Biochemist: What are we starting from?

The target, a Streptomyces peptidoglycan binding-like domain: MDPDGAGTLREGAAGPEVTELQQRLLRIPDVYRDGSTSGRYDPTLTAAVARFQLWYGIRGDETGVYGNDTRAALESRTPAGAG

The starting minibinder: SMEELREALRELKRIFEEGLRELEEGEEDFSEGRELLYEIAPFVRRFRRVREATVEVLLGEAAGDNERLLEAYEEAIDIVEEALEELEREERRQ

Predicted complex (target, then binder):
Amino acid sequence: MDPDGAGTLREGAAGPEVTELQQRLLRIPDVYRDGSTSGRYDPTLTAAVARFQLWYGIRGDETGVYGNDTRAALESRTPAGAG
Amino acid sequence: SMEELREALRELKRIFEEGLRELEEGEEDFSEGRELLYEIAPFVRRFRRVREATVEVLLGEAAGDNERLLEAYEEAIDIVEEALEELEREERRQ
Repeated sequence: MDPDGAGTLREGAAGPEVTELQQRLLRIPDVYRDGSTSGRYDPTLTAAVARFQLWYGIRGDETGVYGNDTRAALESRTPAGAG
Repeated sequence: SMEELREALRELKRIFEEGLRELEEGEEDFSEGRELLYEIAPFVRRFRRVREATVEVLLGEAAGDNERLLEAYEEAIDIVEEALEELEREERRQ
């Protein structure tokens, strides 16, 4: 279960949850250009999240913020072991 | 169709122009324009530069950075105008 609010990531965040976000975004075509798995939510990651949100029509979260709607959409498109 | 694409680009330009005007007048709430941008984005997806300009507008808005947003609107308007000109050239070649 993903705790609401506690799972929201935004610029300035750091840690393994940010690394997981980065790893998932790298699997989405043409979204995370110059991407990394640094574990730091930097401006490049903010732009990548915003790009993902626009291209996939995710309106429920603030632009560039990895909230519940964005997480659900990204996880559904990057399942573990599913092709 | 070319007509739908041209209409979408013209509408997008109007959205950016209205946003720029509102910013210059001291508006702080761009949520209506944001919703319109999400509605129009699929129709102009083929224009990579237009999509990137739209993202930059959205980021400037989200950051609350008026100088960044101003520059983003101005650039986005220029990019949409370029896309309209390219579309017009494509029509003449047909």

Structural biologist: The binder's second and third helices rest on a helical stretch of the target and nearby loops. Binder Y38, A41, T54, V55 and L58 surround target L54, with polar contacts to either side. Every structure and effect here is a computer prediction, not a measurement.

Biochemist: What does E52->D + L59->D do to the binder?

Structural biologist: Predicted affinity falls sharply. Both sit in helix 3. D52 keeps a salt bridge to target R33, loses the one to target R51 and nears the like-charged target D30. D59 abandons the leucine's packing on target A47 and A50, and the binder shifts.

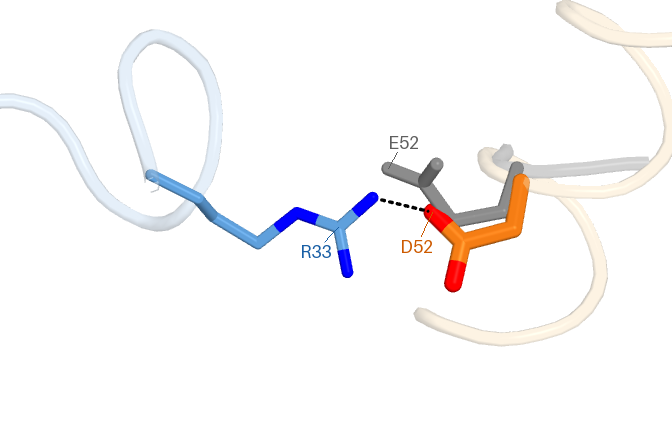
E52->D near target R33, old binder overlaid on the new pose, with the old side chain gray, the new orange and the target blue. Here and below, any dashes link polar atoms that lie close in one sampled model; some don't hold up in repeat predictions, and the text doesn't count them.

Biochemist: And E35->Q + L58->M?

Structural biologist: Computed binding goes down. In helix 2, Q35 reduces a salt bridge with target R59 to a hydrogen bond. In helix 3, M58 still touches target L54 and reaches target T63. Either change could be responsible, and we keep the starting design.

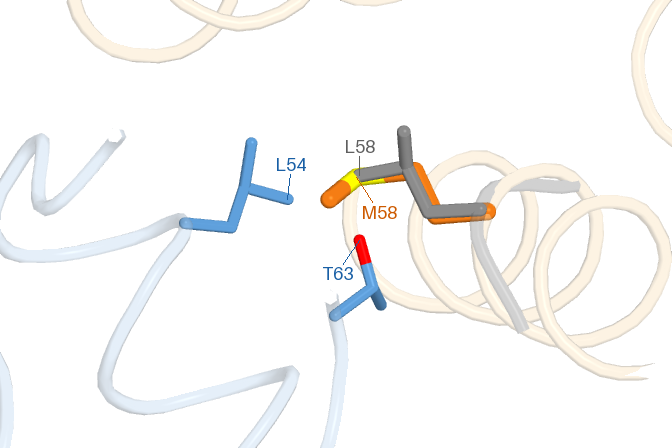
L58->M with target L54 and T63.

Biochemist: How about R34->N + A62->G?

Structural biologist: Predicted affinity is much lower. In helix 2, the shorter asparagine loses arginine's hydrogen bonds to target T63 and the target's D61 backbone. Glycine gives up packing on T63 and may loosen helix 3.

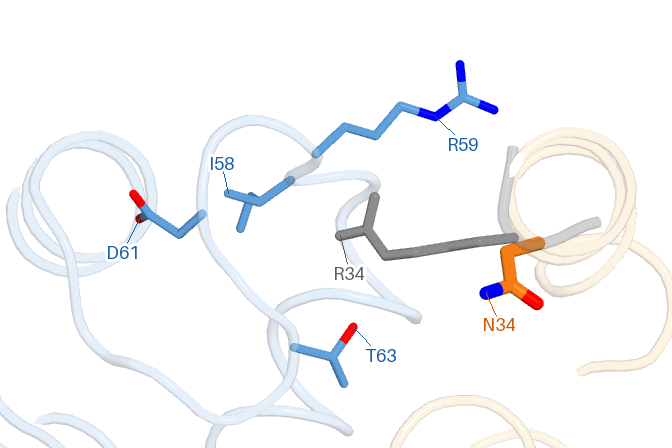
R34->N with target I58, R59, D61 and T63.

Biochemist: V55->Q + A62->L?

Structural biologist: Computed binding goes down steeply. Binder V55, in helix 3, lies against target R51 and L54 in the incumbent. A longer, polar side chain may fit badly there, or leucine may crowd target T63, but the mutant has no reliable pose to inspect.

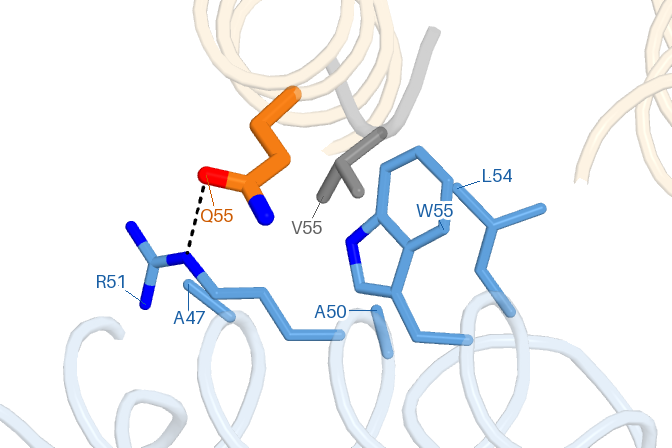
V55->Q with target A47, A50, R51, L54 and W55.

Biochemist: What happens with L23->V + E52->D?

Structural biologist: Predicted affinity rises, making this the incumbent. Position 23, in helix 1, has no steady target contact either way. D52 bridges target R33 and R51, as glutamate does, and binder Y38 gains a hydrogen bond to the target's I58 backbone. Neither change can take sole credit, but tolerance of D52 points to L59->D as the first mutant's problem.

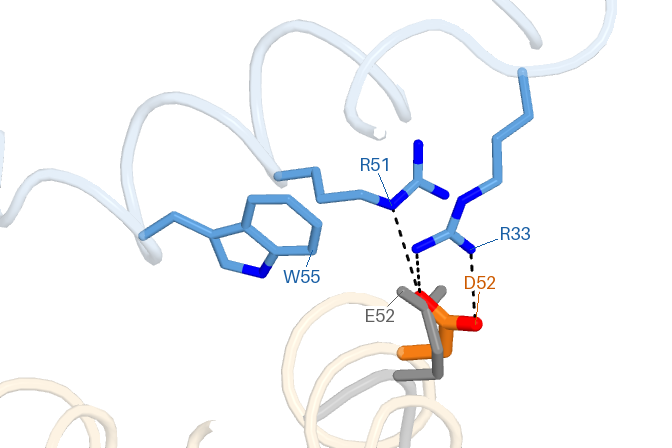
E52->D with target R33, R51 and W55.

Biochemist: From there, E39->K + V55->D?

Structural biologist: Predicted affinity falls a long way. Position 39, in helix 2, only grazes target R59 before and after. D55 loses valine's packing on target A50, R51 and L54, and the binder moves. Charge probably suits this nonpolar contact poorly.

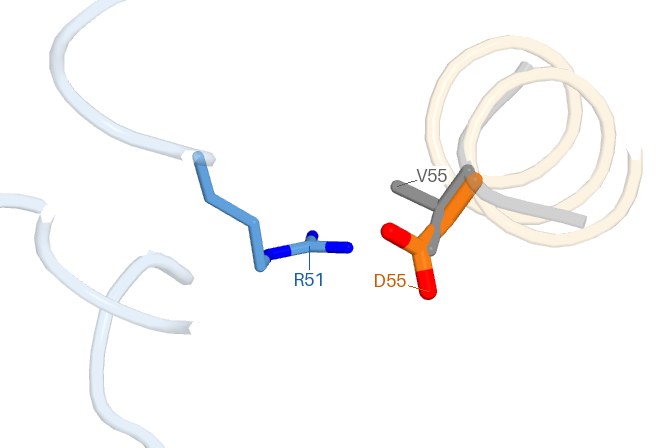
V55->D near target R51, with the old binder overlaid on the new pose.

Biochemist: E35->V + Y38->E?

Structural biologist: Computed binding goes far down. Binder Y38, in helix 2, spreads over target Q53, L54, G57 and R59, whereas glutamate holds only R59. It forms the salt bridge that V35 cannot, but that seems a poor exchange for the ring.

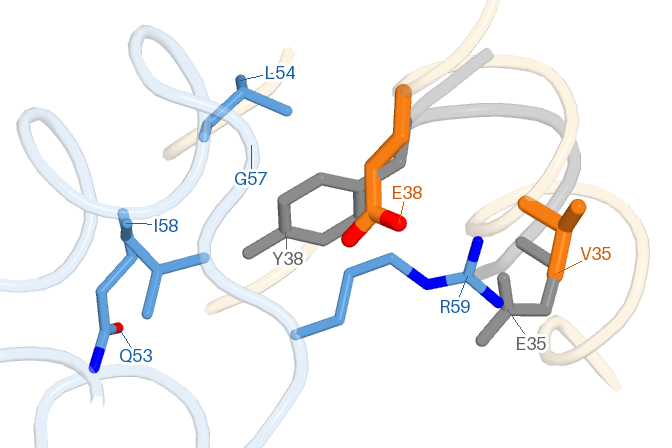
Y38->E + E35->V with target Q53, L54, G57, I58 and R59.

Biochemist: What about D52->Q + V55->Y?

Structural biologist: Predicted affinity is far lower, and the binder's placement is uncertain. Glutamine removes the charge facing target R33 and R51, while tyrosine may be too bulky for valine's place.

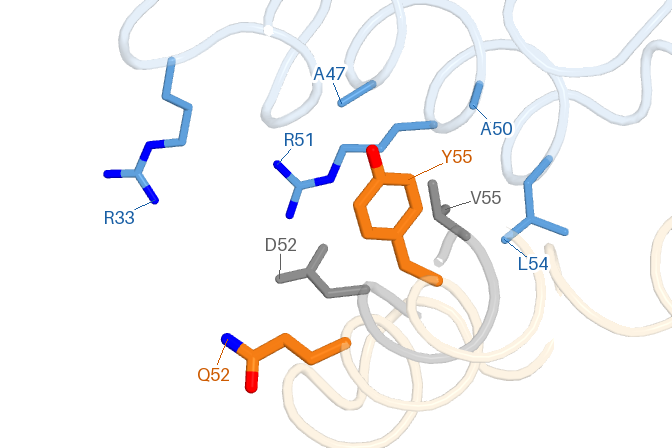
V55->Y + D52->Q with target R33, A47, A50, R51 and L54.

Biochemist: And D52->R + A62->E?

Structural biologist: Again predicted affinity falls heavily. Binder R52 replaces salt bridges with positive charge beside target R33 and R51. Binder E62 packs more closely than alanine, but against the target's own E62. Repulsion is plausible at both sites.

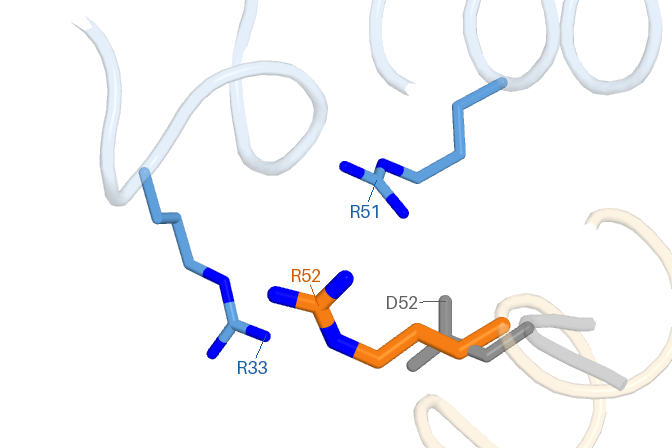
D52->R with target R33 and R51.

Biochemist: How does E35->D + A41->L fare?

Structural biologist: Computed binding is about level, so the incumbent stays. D35 preserves the salt bridge to target R59. L41, in helix 2, touches target L54 as alanine does, so there appears to be room for more bulk.

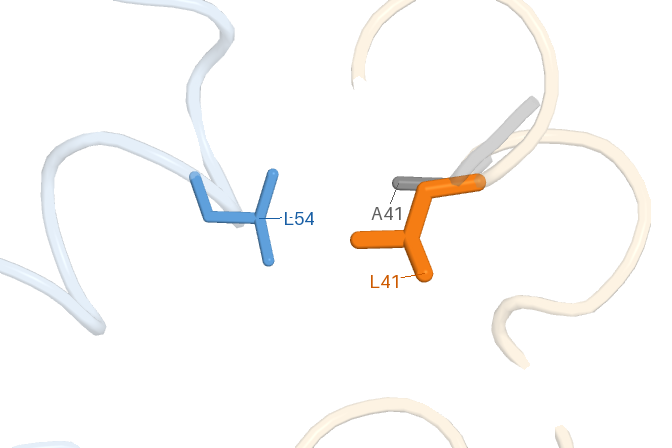
A41->L with target L54.

Biochemist: Y38->F + D52->E?

Structural biologist: Predicted affinity hardly moves, and neither change is kept. Phenylalanine loses the hydrogen bond to target I58 but covers the same patch, suggesting the ring matters more than the hydroxyl. E52 still pairs with target R51, though not target R33.

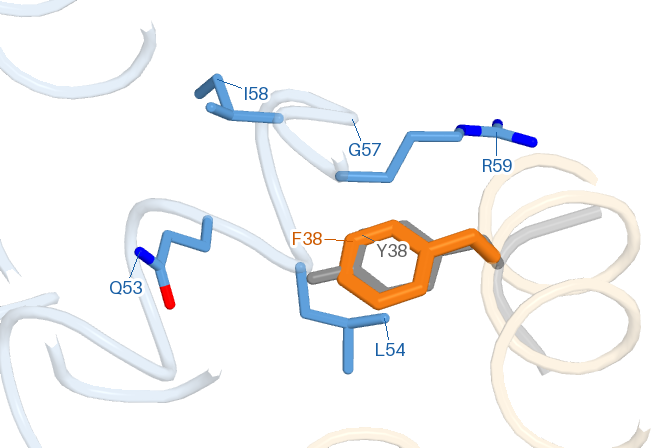
Y38->F with target Q53, L54, G57, I58 and R59.

Biochemist: E39->D + L59->V?

Structural biologist: Computed binding goes down severely, with no dependable pose. The incumbent's E39 is peripheral, while its L59 packs on target A47, A50 and T63. Valine may be too short to reach them.

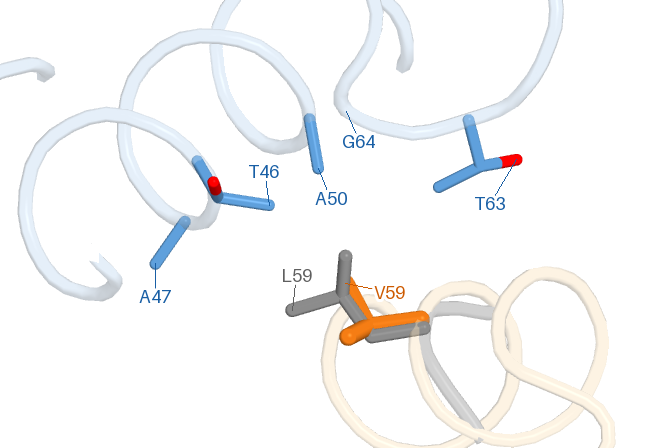
L59->V overlaid on the incumbent's pose, with target T46, A47, A50, T63 and G64.

Biochemist: Then D52->E + L59->R?

Structural biologist: Predicted affinity is much lower. The pose is unresolved, but E52 is tolerated in other designs, so I suspect the arginine, which would bring charge to the target's alanine patch.

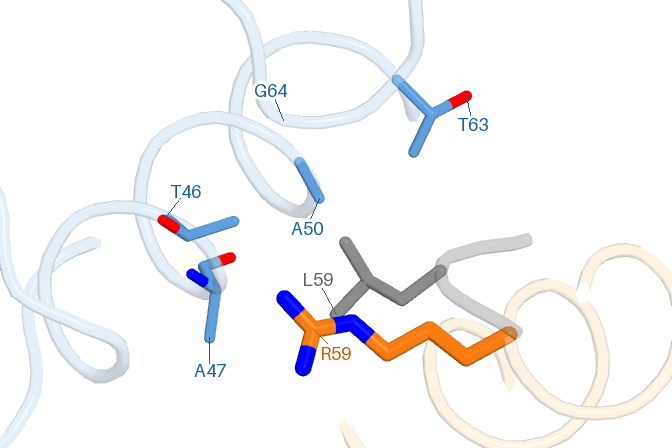
L59->R with target T46, A47, A50, T63 and G64.

Biochemist: R34->Q + L59->S?

Structural biologist: There is a large fall in predicted affinity, again without a trustworthy pose. Glutamine may miss the target's R59 and D61 backbone, which the incumbent's R34 hydrogen-bonds to. Small, polar serine would hardly replace leucine's packing.

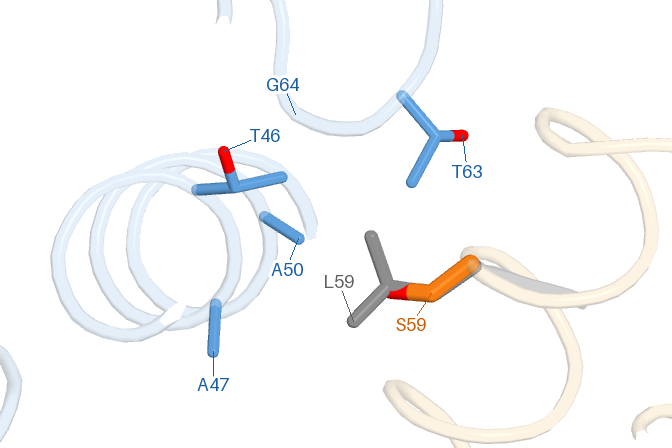
L59->S overlaid on the incumbent's pose, with target T46, A47, A50, T63 and G64.

Biochemist: What of R34->M + E39->D?

Structural biologist: Computed binding goes down. Methionine cannot make those backbone hydrogen bonds and has no steady target contact. D39 takes over the salt bridge to target R59 from binder E35, while binder Y38 loses its hold on target Q53 and I58.

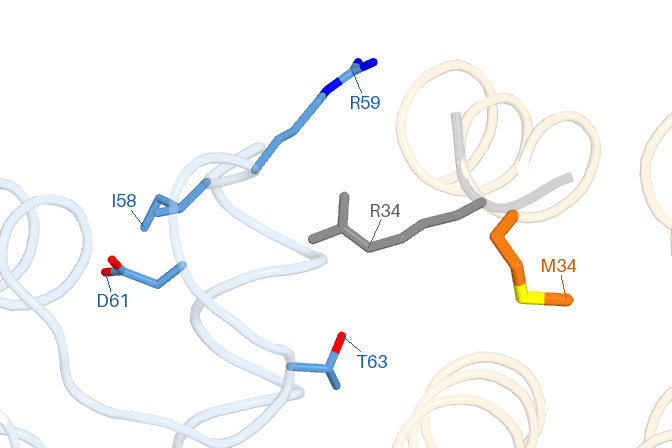
R34->M with target I58, R59, D61 and T63.

Biochemist: R34->K + Y38->F?

Structural biologist: Predicted affinity is essentially unchanged, so the incumbent stands. F38 retains the ring's packing. K34 merely brushes target D61 and T63, so arginine's hydrogen bonds look dispensable. Its positive charge may be what counts near this acidic target loop.

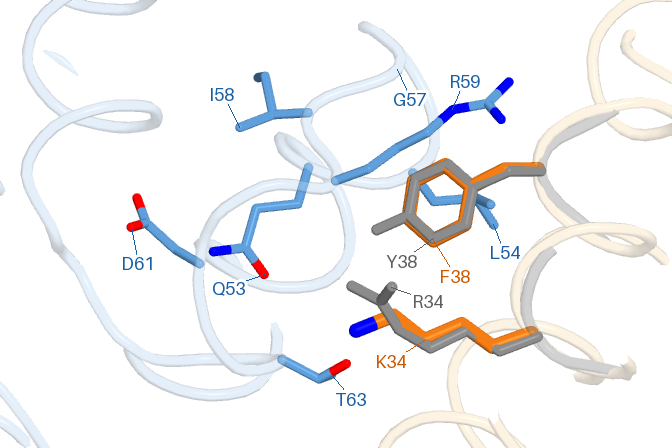
Y38->F + R34->K with target Q53, L54, G57, I58, R59, D61 and T63.

Biochemist: And E35->N + R51->G?

Structural biologist: Predicted affinity rises, and this mutant becomes the incumbent. N35 gives up the salt bridge to target R59. In helix 3, glycine sheds binder R51's salt bridge to target D30 and most of its contact with target W55, but also its like-charge approach to target R33. Binder P42 and R45 now pack on W55, and R45 hydrogen-bonds to the target's P29 backbone. Relieved repulsion and repacking may explain the gain, though neither change is isolated.

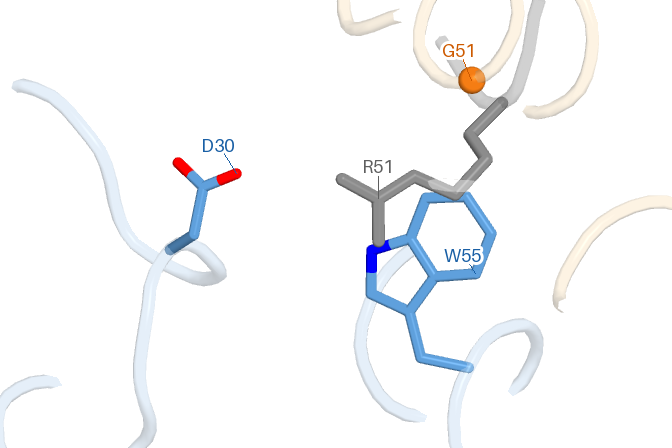
R51->G with target D30 and W55.

Biochemist: Which design is best overall?

Structural biologist: That one, carrying L23->V + E35->N + R51->G + E52->D. Its predicted affinity is far higher than the start's, and its interface is confidently modelled.

The final sequence: SMEELREALRELKRIFEEGLREVEEGEEDFSEGRNLLYEIAPFVRRFRRVGDATVEVLLGEAAGDNERLLEAYEEAIDIVEEALEELEREERRQ

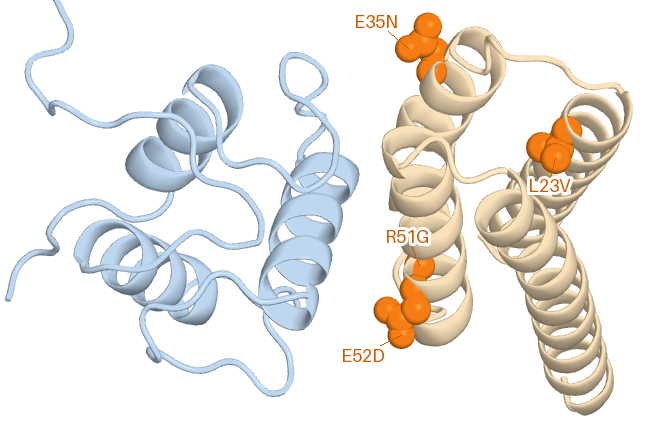
The final complex, target pale blue and binder pale orange, with side chains that differ from the start as orange spheres.

Biochemist: So what does this target want from a binder?

Structural biologist: The predictions favor a nonpolar center with matched charges around it. On the binder, that means tyrosine or phenylalanine at 38 over target Q53, L54, G57 and R59, compact valine at 55 against target A50 and R51, and leucine at 59 on target A47, A50 and T63. Binder A41, T54 and L58 enclose target L54, while binder P42 and R45 cover target W55.

At the edges, they favor an acid at binder 52 facing the target's arginines, and arginine or lysine at 34. Glycine at 51 works alongside asparagine at 35, so a salt bridge to target R59 seems optional. Since the changes come in pairs, the cautions are inferences: avoid losing the ring at 38, putting polar, charged or differently sized side chains at 55 and 59, or setting like charges against target R33, R51 and E62.